Engineer: The target is a bacterial CopG family transcriptional regulator: MTTQQVTIELPEPIFRQLVRIAEATHQPVEALVTQSVISNLPPFTENAPTDIQPELLRMQTVDKDELKAIAYAQVEPSDRERHLNLLKKNEEDLLTAEERQELTALRLAADHLMLRKAYAWSILRWRGQRIPPLQDLPVSL

The starting nanobody is: QLQLVESGGGLVQAGGSMRLSCAASRNIILYIMGWHRQAPGKQRELVAKIDFAYIKYADSVKGRFTISRDNTKNTVYLQMNSLKVEDTAVYYCAASFYWGTPRNWGQGTQVTVSS

In silico complex, binder last:
């Protein structure tokens, strides 16, 4: 396991709020800072195929409406029907060489779409599940 | 906001070739890119689209037209060979997120094929 240390300066009012939260939640201040940083980073892309990683990294900067469009995307109905027909031909050993190339391309496009959708949903969830801003947390009485 | 600008249209004789280009104002890696065309008095129709590894052509242009993209230049191309008079139309570059009407359109470039 590897970790790196970073030294930061926080405005005093912010640091005091972190201390109050740490006491209320029974956590070290350092743990809250680490959790806050991790919660504001997008999901990691290292496990994705290398040829799609640049696309996933750019999705981290896409606005909510565009992310939703990706997340709700579906294969065009005619492409889905064509894909199913080619799969049926493949089961029956009836594919031509050209149809085999087409089936391979459709499979790659479908896998690509599924990965994009999954990542778009993870970004939407990450943006929607961030911890509340400090201003929304209780101030000590 | 994504802006698309087509170029390369003009007048060409039947049997000739022409290459259209579509320059995008930002990275196009997230988009399905395509070419559509609209002949006078007709509805706009898909000519070609490119979605990662999958390329789809209208039946009327298969074997004559080739779509390609260069993500490093944010550019999409349409190579049109063996042009016919019926290919005369305004050609539009389009970008979409998968299924549905393209969300971004270029201004169009006129292609006129004379006999």
């Amino acid at each position: 396991m590897t970790t790196q240390q970073v030294t930061i300066e926080l405005p005093e009012p912010i640091f005091r709020q972190l201390v109050r939260i740490a006491e209320a939640t029974h956590q070290p201040v350092e743990a809250l800072v680490t959790q806050s940083v991790i919660s504001n980073l997008p999901p990691f892309t290292e496990n994705a195929p290398t040829d799609i990683q640049p696309e996933l990294l750019r999705m981290q900067t896409v606005d909510k409406d565009e992310l939703k469009a990706i997340a709700y995307a579906q294969v065009e109905p005619s492409d889905r029907e064509r894909h199913l027909n080619l799969l049926k031909k493949n089961e029956e050993d009836l594919l031509t060489a050209e149809e085999r190339q087409e089936l391979t391309a459709l499979r790659l496009a479908a896998d690509h779409l599924m990965l994009r959708k999954a990542y778009a949903w993870s970004i939407l969830r990450w943006r929607g599940q961030r911890i509340p801003p400090l201003q929304d947390l209780p101030v000590s009485l | 906001q994504l802006q698309l600008v087509e170029s390369g249209g003009g007048l060409v004789q039947a049997g000739g070739s022409m290459r259209l280009s579509c320059a995008a104002s930002r990275n196009i890696i997230l988009y399905i890119m395509g070419w559509h065309r609209q002949a006078p008095g007709k509805q706009r129709e898909l000519v070609a689209k490119i979605d990662f590894a999958y390329i789809k052509y209208a039946d009327s242009v298969k074997g004559r037209f080739t779509i390609s993209r260069d993500n490093t230049k944010n550019t999409v191309y349409l190579q049109m060979n063996s042009l016919k008079v019926e290919d005369t139309a305004v050609y539009y570059c389009a970008a979409s997120f998968y299924w549905g009407t393209p969300r971004n359109w270029g201004q169009g470039t006129q292609v006129t094929v004379s006999s």

Analyst: All structures and binding effects discussed here are computed predictions, not measurements.

Engineer: Numbering sequentially along each chain, the first round is F97H in the binder's CDR3. How does it fare?

Analyst: It is predicted to bind worse than the start, which remains the parent, meaning the best design so far. Phe97 rests against the target's helical Glu66, Ala69 and Ile70. The histidine variant has no reliable pose, but a smaller, more polar ring probably suits this largely nonpolar patch less well.

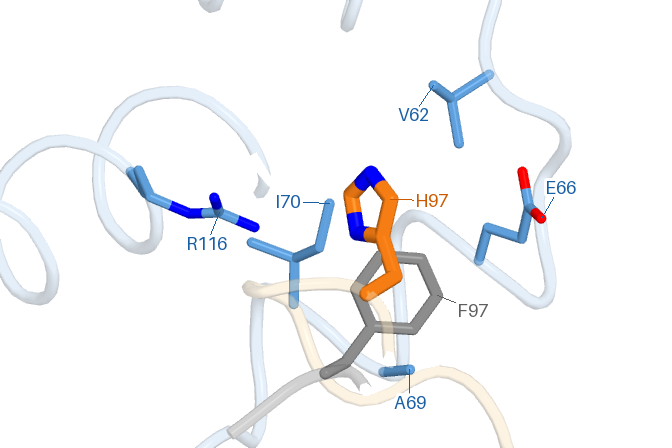
F97H laid onto the parent's pose near target Glu66, Ala69 and Ile70, with the old side chain gray, the new one orange and target residues blue. Here and below, any dashes link polar atoms that lie close in one sampled model; the text follows the consensus of the predictions, so the two can differ.

Engineer: What about F52S in CDR2?

Analyst: It ranks worse than the parent. The binder's Phe52 lies against target Leu108 and His112. The serine variant cannot be placed with confidence, so lost ring packing is only a likely explanation.

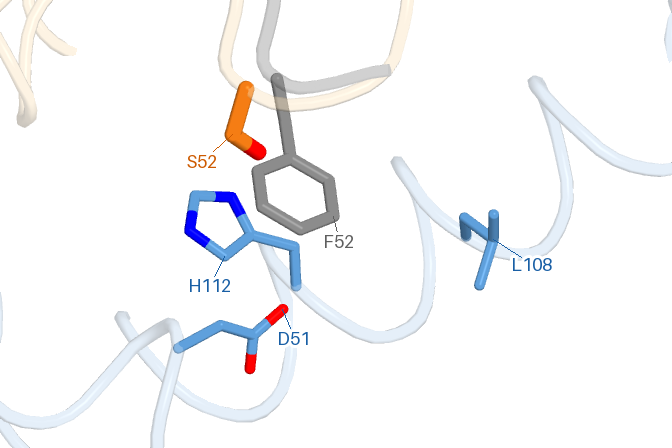
F52S laid onto the parent's pose, beside target Asp51, Leu108 and His112.

Engineer: And W99A in CDR3?

Analyst: Predicted binding is improved, and this becomes the parent. Trp99 spans the target's Gln74 to Pro77 and makes a backbone hydrogen bond with Gln74, whereas Ala99 touches only Glu76. Elsewhere, binder Asn27 loosens from target Arg58, and binder Arg26 approaches that like charge. These contacts don't explain the gain.

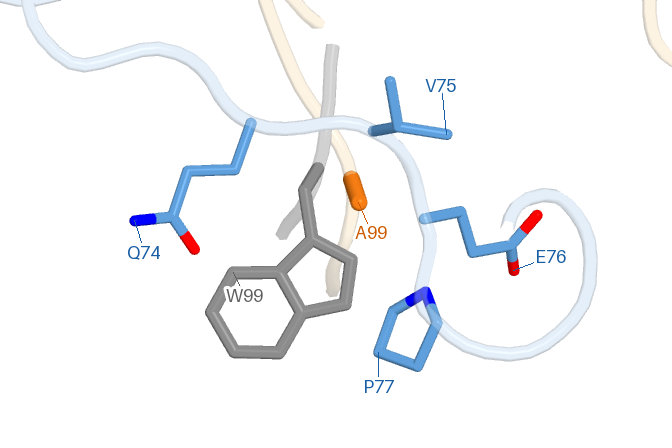
W99A with target Gln74, Val75, Glu76 and Pro77.

Engineer: With Ala99 in place, what does A53W do in CDR2?

Analyst: It scores far below the parent. Ala53 sits against Ala105 and Leu108 on a target helix. No dependable pose emerges with tryptophan; plausibly, a space that fits a methyl group cannot take an indole.

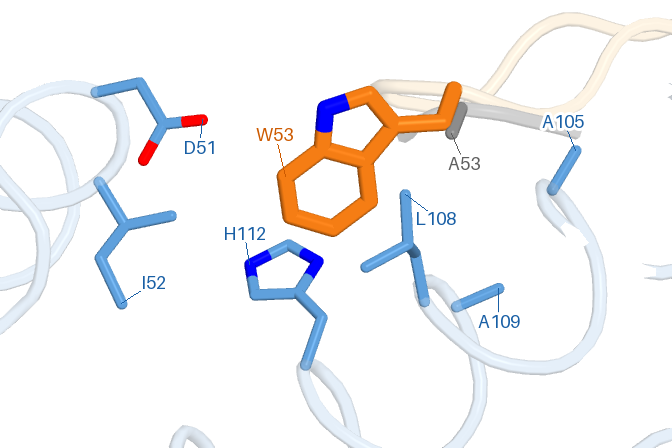
A53W near target Ala105, Leu108, Ala109 and His112.

Engineer: How does L30F in CDR1 compare?

Analyst: Predicted affinity is lower. Leu30 contacts target Glu55, Arg58 and Met59, and its backbone hydrogen-bonds to Arg116. Phenylalanine keeps that bond and trades Arg58 for packing against target Leu56, His112 and Arg116, while binder Tyr54 gains a hydrogen bond to target Asp79. Touching more residues need not mean fitting better.

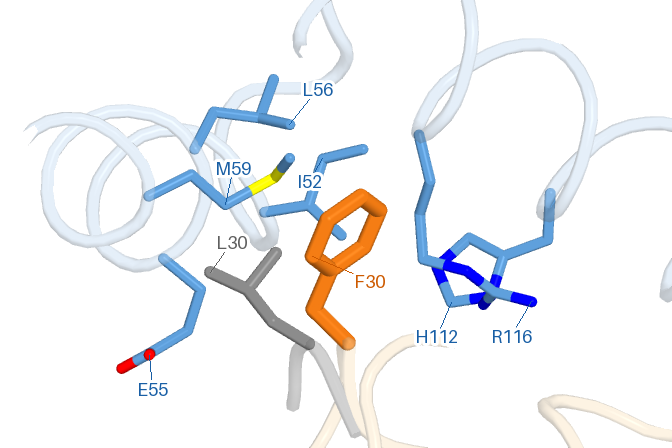
L30F, with the parent laid onto the new pose, near target Glu55, Leu56, Met59 and Arg116.

Engineer: What happens with Y54F in CDR2?

Analyst: It is predicted to bind far worse. Tyr54 leans on target Asp79, Ala105 and Leu106, and the variant's placement is uncertain. Only the hydroxyl is removed, which suggests it matters, although it has no hydrogen bond in this parent to explain so large a drop.

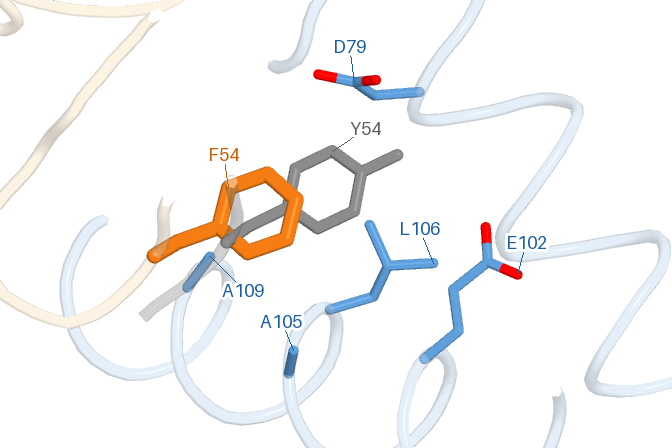
Y54F among target Asp79, Glu102, Ala105 and Leu106.

Engineer: And N27D in CDR1?

Analyst: Predicted affinity is higher, so the change is carried forward. Asn27 only grazes the target's Arg58, while Asp27 settles against it and forms a salt bridge. The two side chains are nearly the same size, so the added negative charge is the likely benefit.

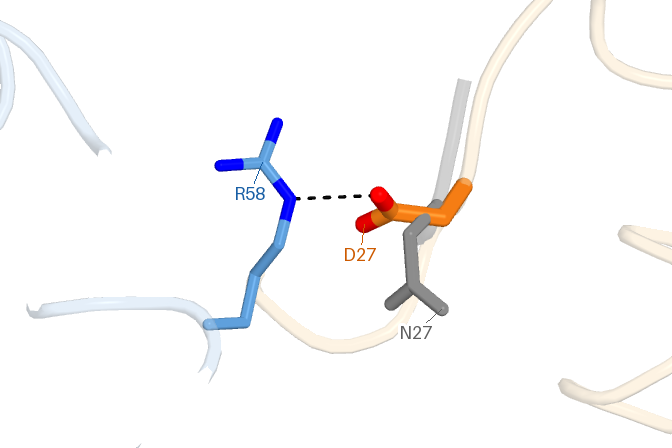
N27D beside target Arg58.

Engineer: On that parent, what does Y54R give?

Analyst: It ranks far worse. Here Tyr54 contacts target Asp79, Glu102, Ala105 and Leu106, and hydrogen-bonds to Glu102. Arginine exchanges all this for a salt bridge with Asp79. Binder Lys49 loses its own bridge to Asp79, and binder Phe52 leaves target Ile52 and Leu108. New packing elsewhere apparently cannot compensate.

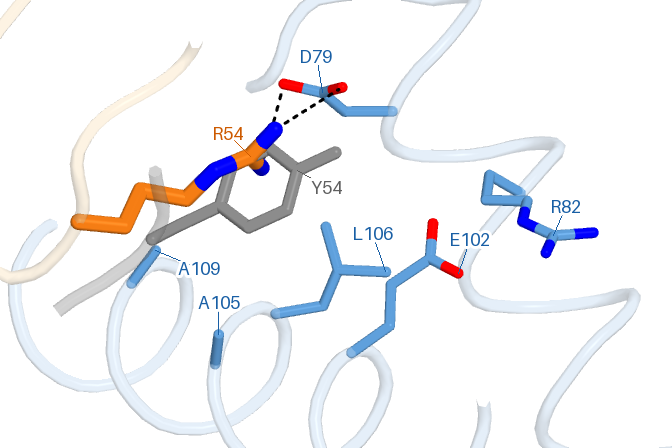
Y54R with target Asp79, Arg82, Glu102 and Leu106.

Engineer: How about L30V?

Analyst: Predicted binding is reduced. Valine keeps the backbone bond to target Arg116 and the contact with Arg58, but loses Glu55 and Met59. One carbon shorter and branched nearer the backbone, it probably lacks leucine's reach.

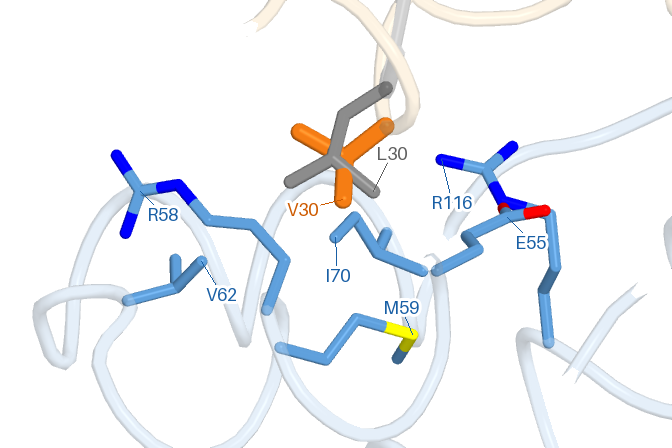
L30V near target Glu55, Arg58, Met59 and Arg116.

Engineer: What does the round with Y54S show?

Analyst: It scores far below the parent and yields no trustworthy pose. Serine has a hydroxyl, but is presumably too short to reach target Glu102 or cover Ala105 and Leu106 as tyrosine does. Taken with the phenylalanine and arginine results, this suggests the site wants ring and hydroxyl together.

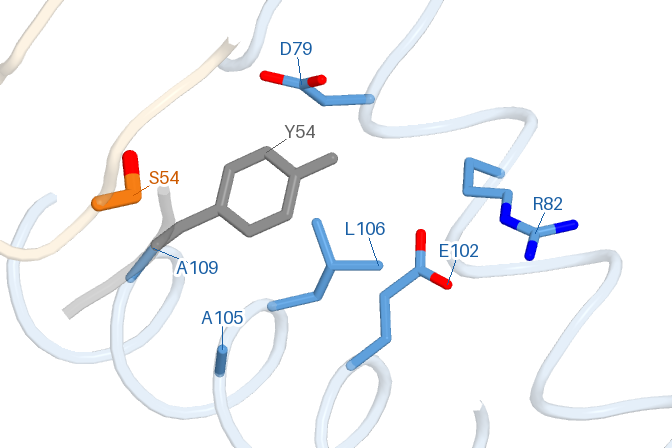
Y54S beside target Asp79, Glu102, Ala105 and Leu106.

Engineer: And L30W?

Analyst: It is predicted to bind worse. Tryptophan still meets target Glu55 and Arg58, but gives up Met59 and the backbone bond to Arg116. The neighbouring binder Ile29 also loses target Pro54 and Arg58, as though the bulky ring displaces the loop.

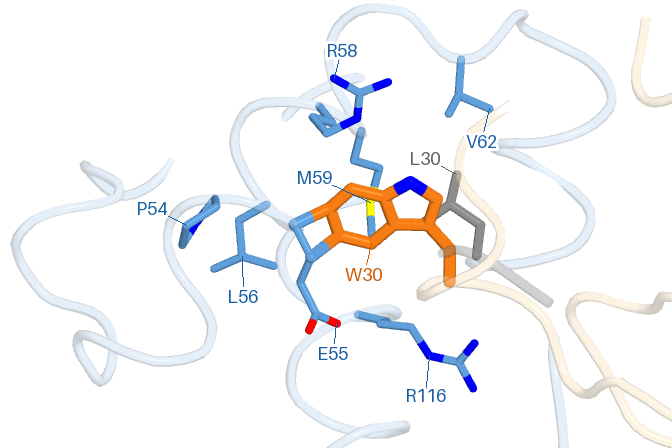
L30W with target Pro54, Glu55, Arg58, Met59 and Arg116.

Engineer: Where does L30T land?

Analyst: It ranks worse than the parent. Threonine retains the backbone bond to target Arg116 but none of leucine's packing, and binder Lys49 loses its salt bridge with target Glu76. Both larger and smaller replacements fall short, which points to a preference for leucine's shape.

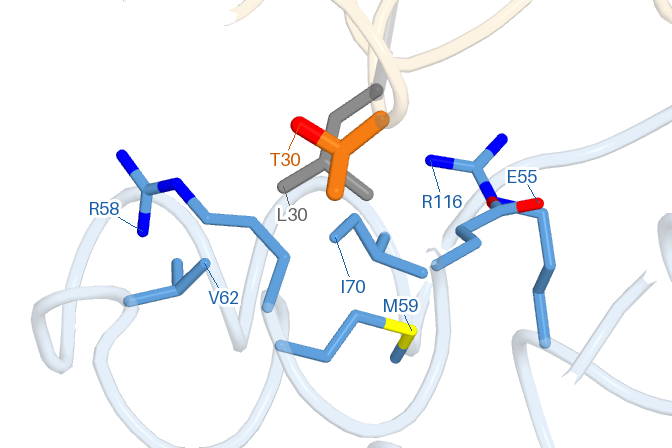
L30T among target Glu55, Arg58, Met59 and Arg116.

Engineer: What about I29W, next door in CDR1?

Analyst: Predicted affinity is far lower. Ile29 lies along target Pro54, Glu55 and Arg58, and tryptophan loses Pro54. Binder Leu30 also loses its contact with target Arg58 and its backbone bond to Arg116, so much of the cost may come from unseating that neighbour.

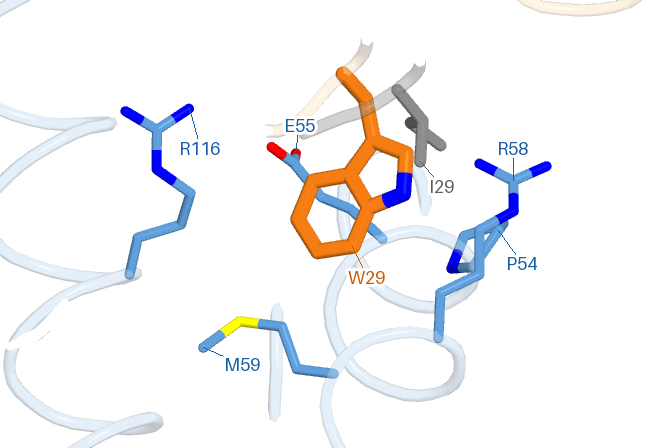
I29W near target Pro54, Glu55, Arg58 and Arg116.

Engineer: How does F52Y fare in CDR2?

Analyst: It scores above the parent and replaces it. Tyrosine preserves the ring's contacts with target Ile52, Leu108 and His112, adds Ala109, and hydrogen-bonds to the target's Asp51. Binder Phe97 also regains target Ala69. The hydroxyl seems to find a polar partner without sacrificing any packing.

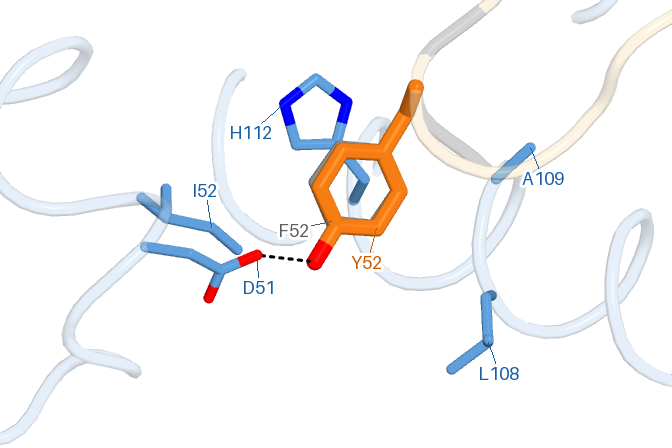
F52Y with target Asp51, Ile52, Leu108, Ala109 and His112.

Engineer: From there, what does Y52S do?

Analyst: Predicted binding is reduced. Serine hydrogen-bonds to target Glu55 and His112, but tyrosine's packing and its bond to target Asp51 disappear. Among other shifts, binder Leu30 loses its backbone bond to target Arg116. As with F52S, the missing ring is the probable cause.

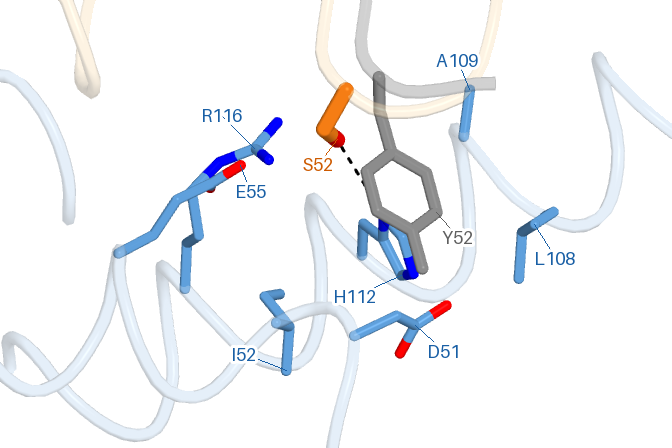
Y52S beside target Asp51, Glu55, Leu108 and His112.

Engineer: And K56N, also in CDR2?

Analyst: It ranks worse. Lys56 makes a hydrogen bond to target Ser78 and a salt bridge with Asp79, while asparagine merely brushes Asp79. This acidic spot appears to need lysine's length and positive charge.

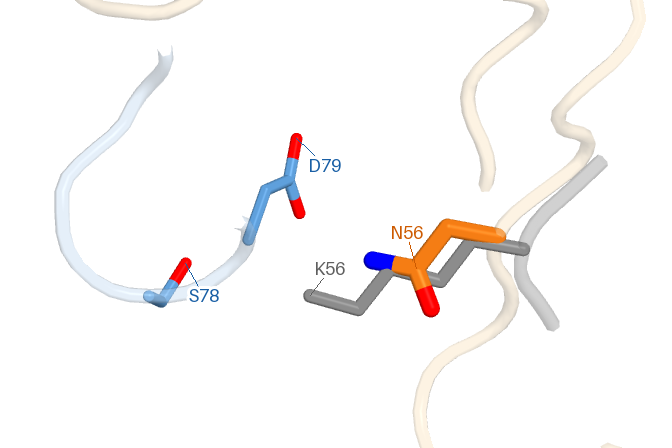
K56N near target Ser78 and Asp79.

Engineer: What happens with Y98G in CDR3?

Analyst: It is predicted to bind better and becomes the parent. Tyr98 contacts target Ala73, Leu113 and Arg116, whereas glycine hardly touches the target. However, binder Gly100 gains a backbone hydrogen bond to target Glu76, and binder Arg103 reaches target Ala69, though binder Lys49 loses its bridge to Glu76. Glycine's flexibility may let the loop settle more favorably.

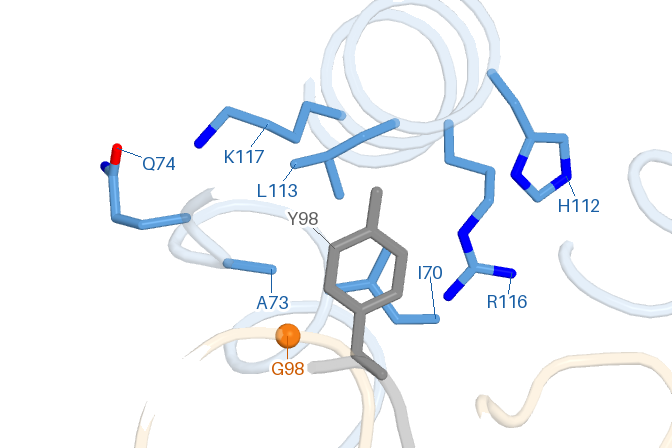
Y98G with target Ala73, Gln74, Leu113 and Arg116.

Engineer: Which design is best overall?

Analyst: The one carrying N27D/F52Y/Y98G/W99A ranks far better than the start, with a confidently predicted interface: QLQLVESGGGLVQAGGSMRLSCAASRDIILYIMGWHRQAPGKQRELVAKIDYAYIKYADSVKGRFTISRDNTKNTVYLQMNSLKVEDTAVYYCAASFGAGTPRNWGQGTQVTVSS

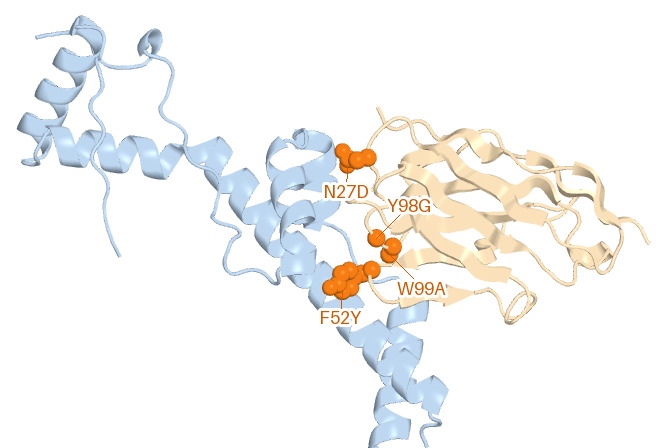
The whole final complex, with the target pale blue, the binder pale orange and side chains that differ from the start as orange spheres.

Engineer: What does this target want from a binder?

Analyst: In the binder's CDR1, the predictions favor a negative charge at 27 facing target Arg58. They prefer medium aliphatic side chains, Ile29 and Leu30, along the target's Pro54 to Met59, with Leu30's backbone bonded to target Arg116.

In CDR2, they favor tyrosine at 52, covering target Leu108 and His112 while bonding to target Asp51, then a small alanine at 53 and tyrosine at 54 against target Ala105 and Leu106. Lysine at 56 complements the target's Asp79.

In CDR3, they favor phenylalanine at 97 against target Ala69 and Ile70, followed by small residues at 98 and 99. In the best design, this loop's backbone hydrogen-bonds to target Gln74 and Glu76.

The changes most worth avoiding are tryptophan at binder position 29 or 53 and replacement of Tyr54, which bring the largest predicted losses. Resizing Leu30, removing the ring at 52, neutralizing Lys56 or making 97 more polar also lowers predicted affinity.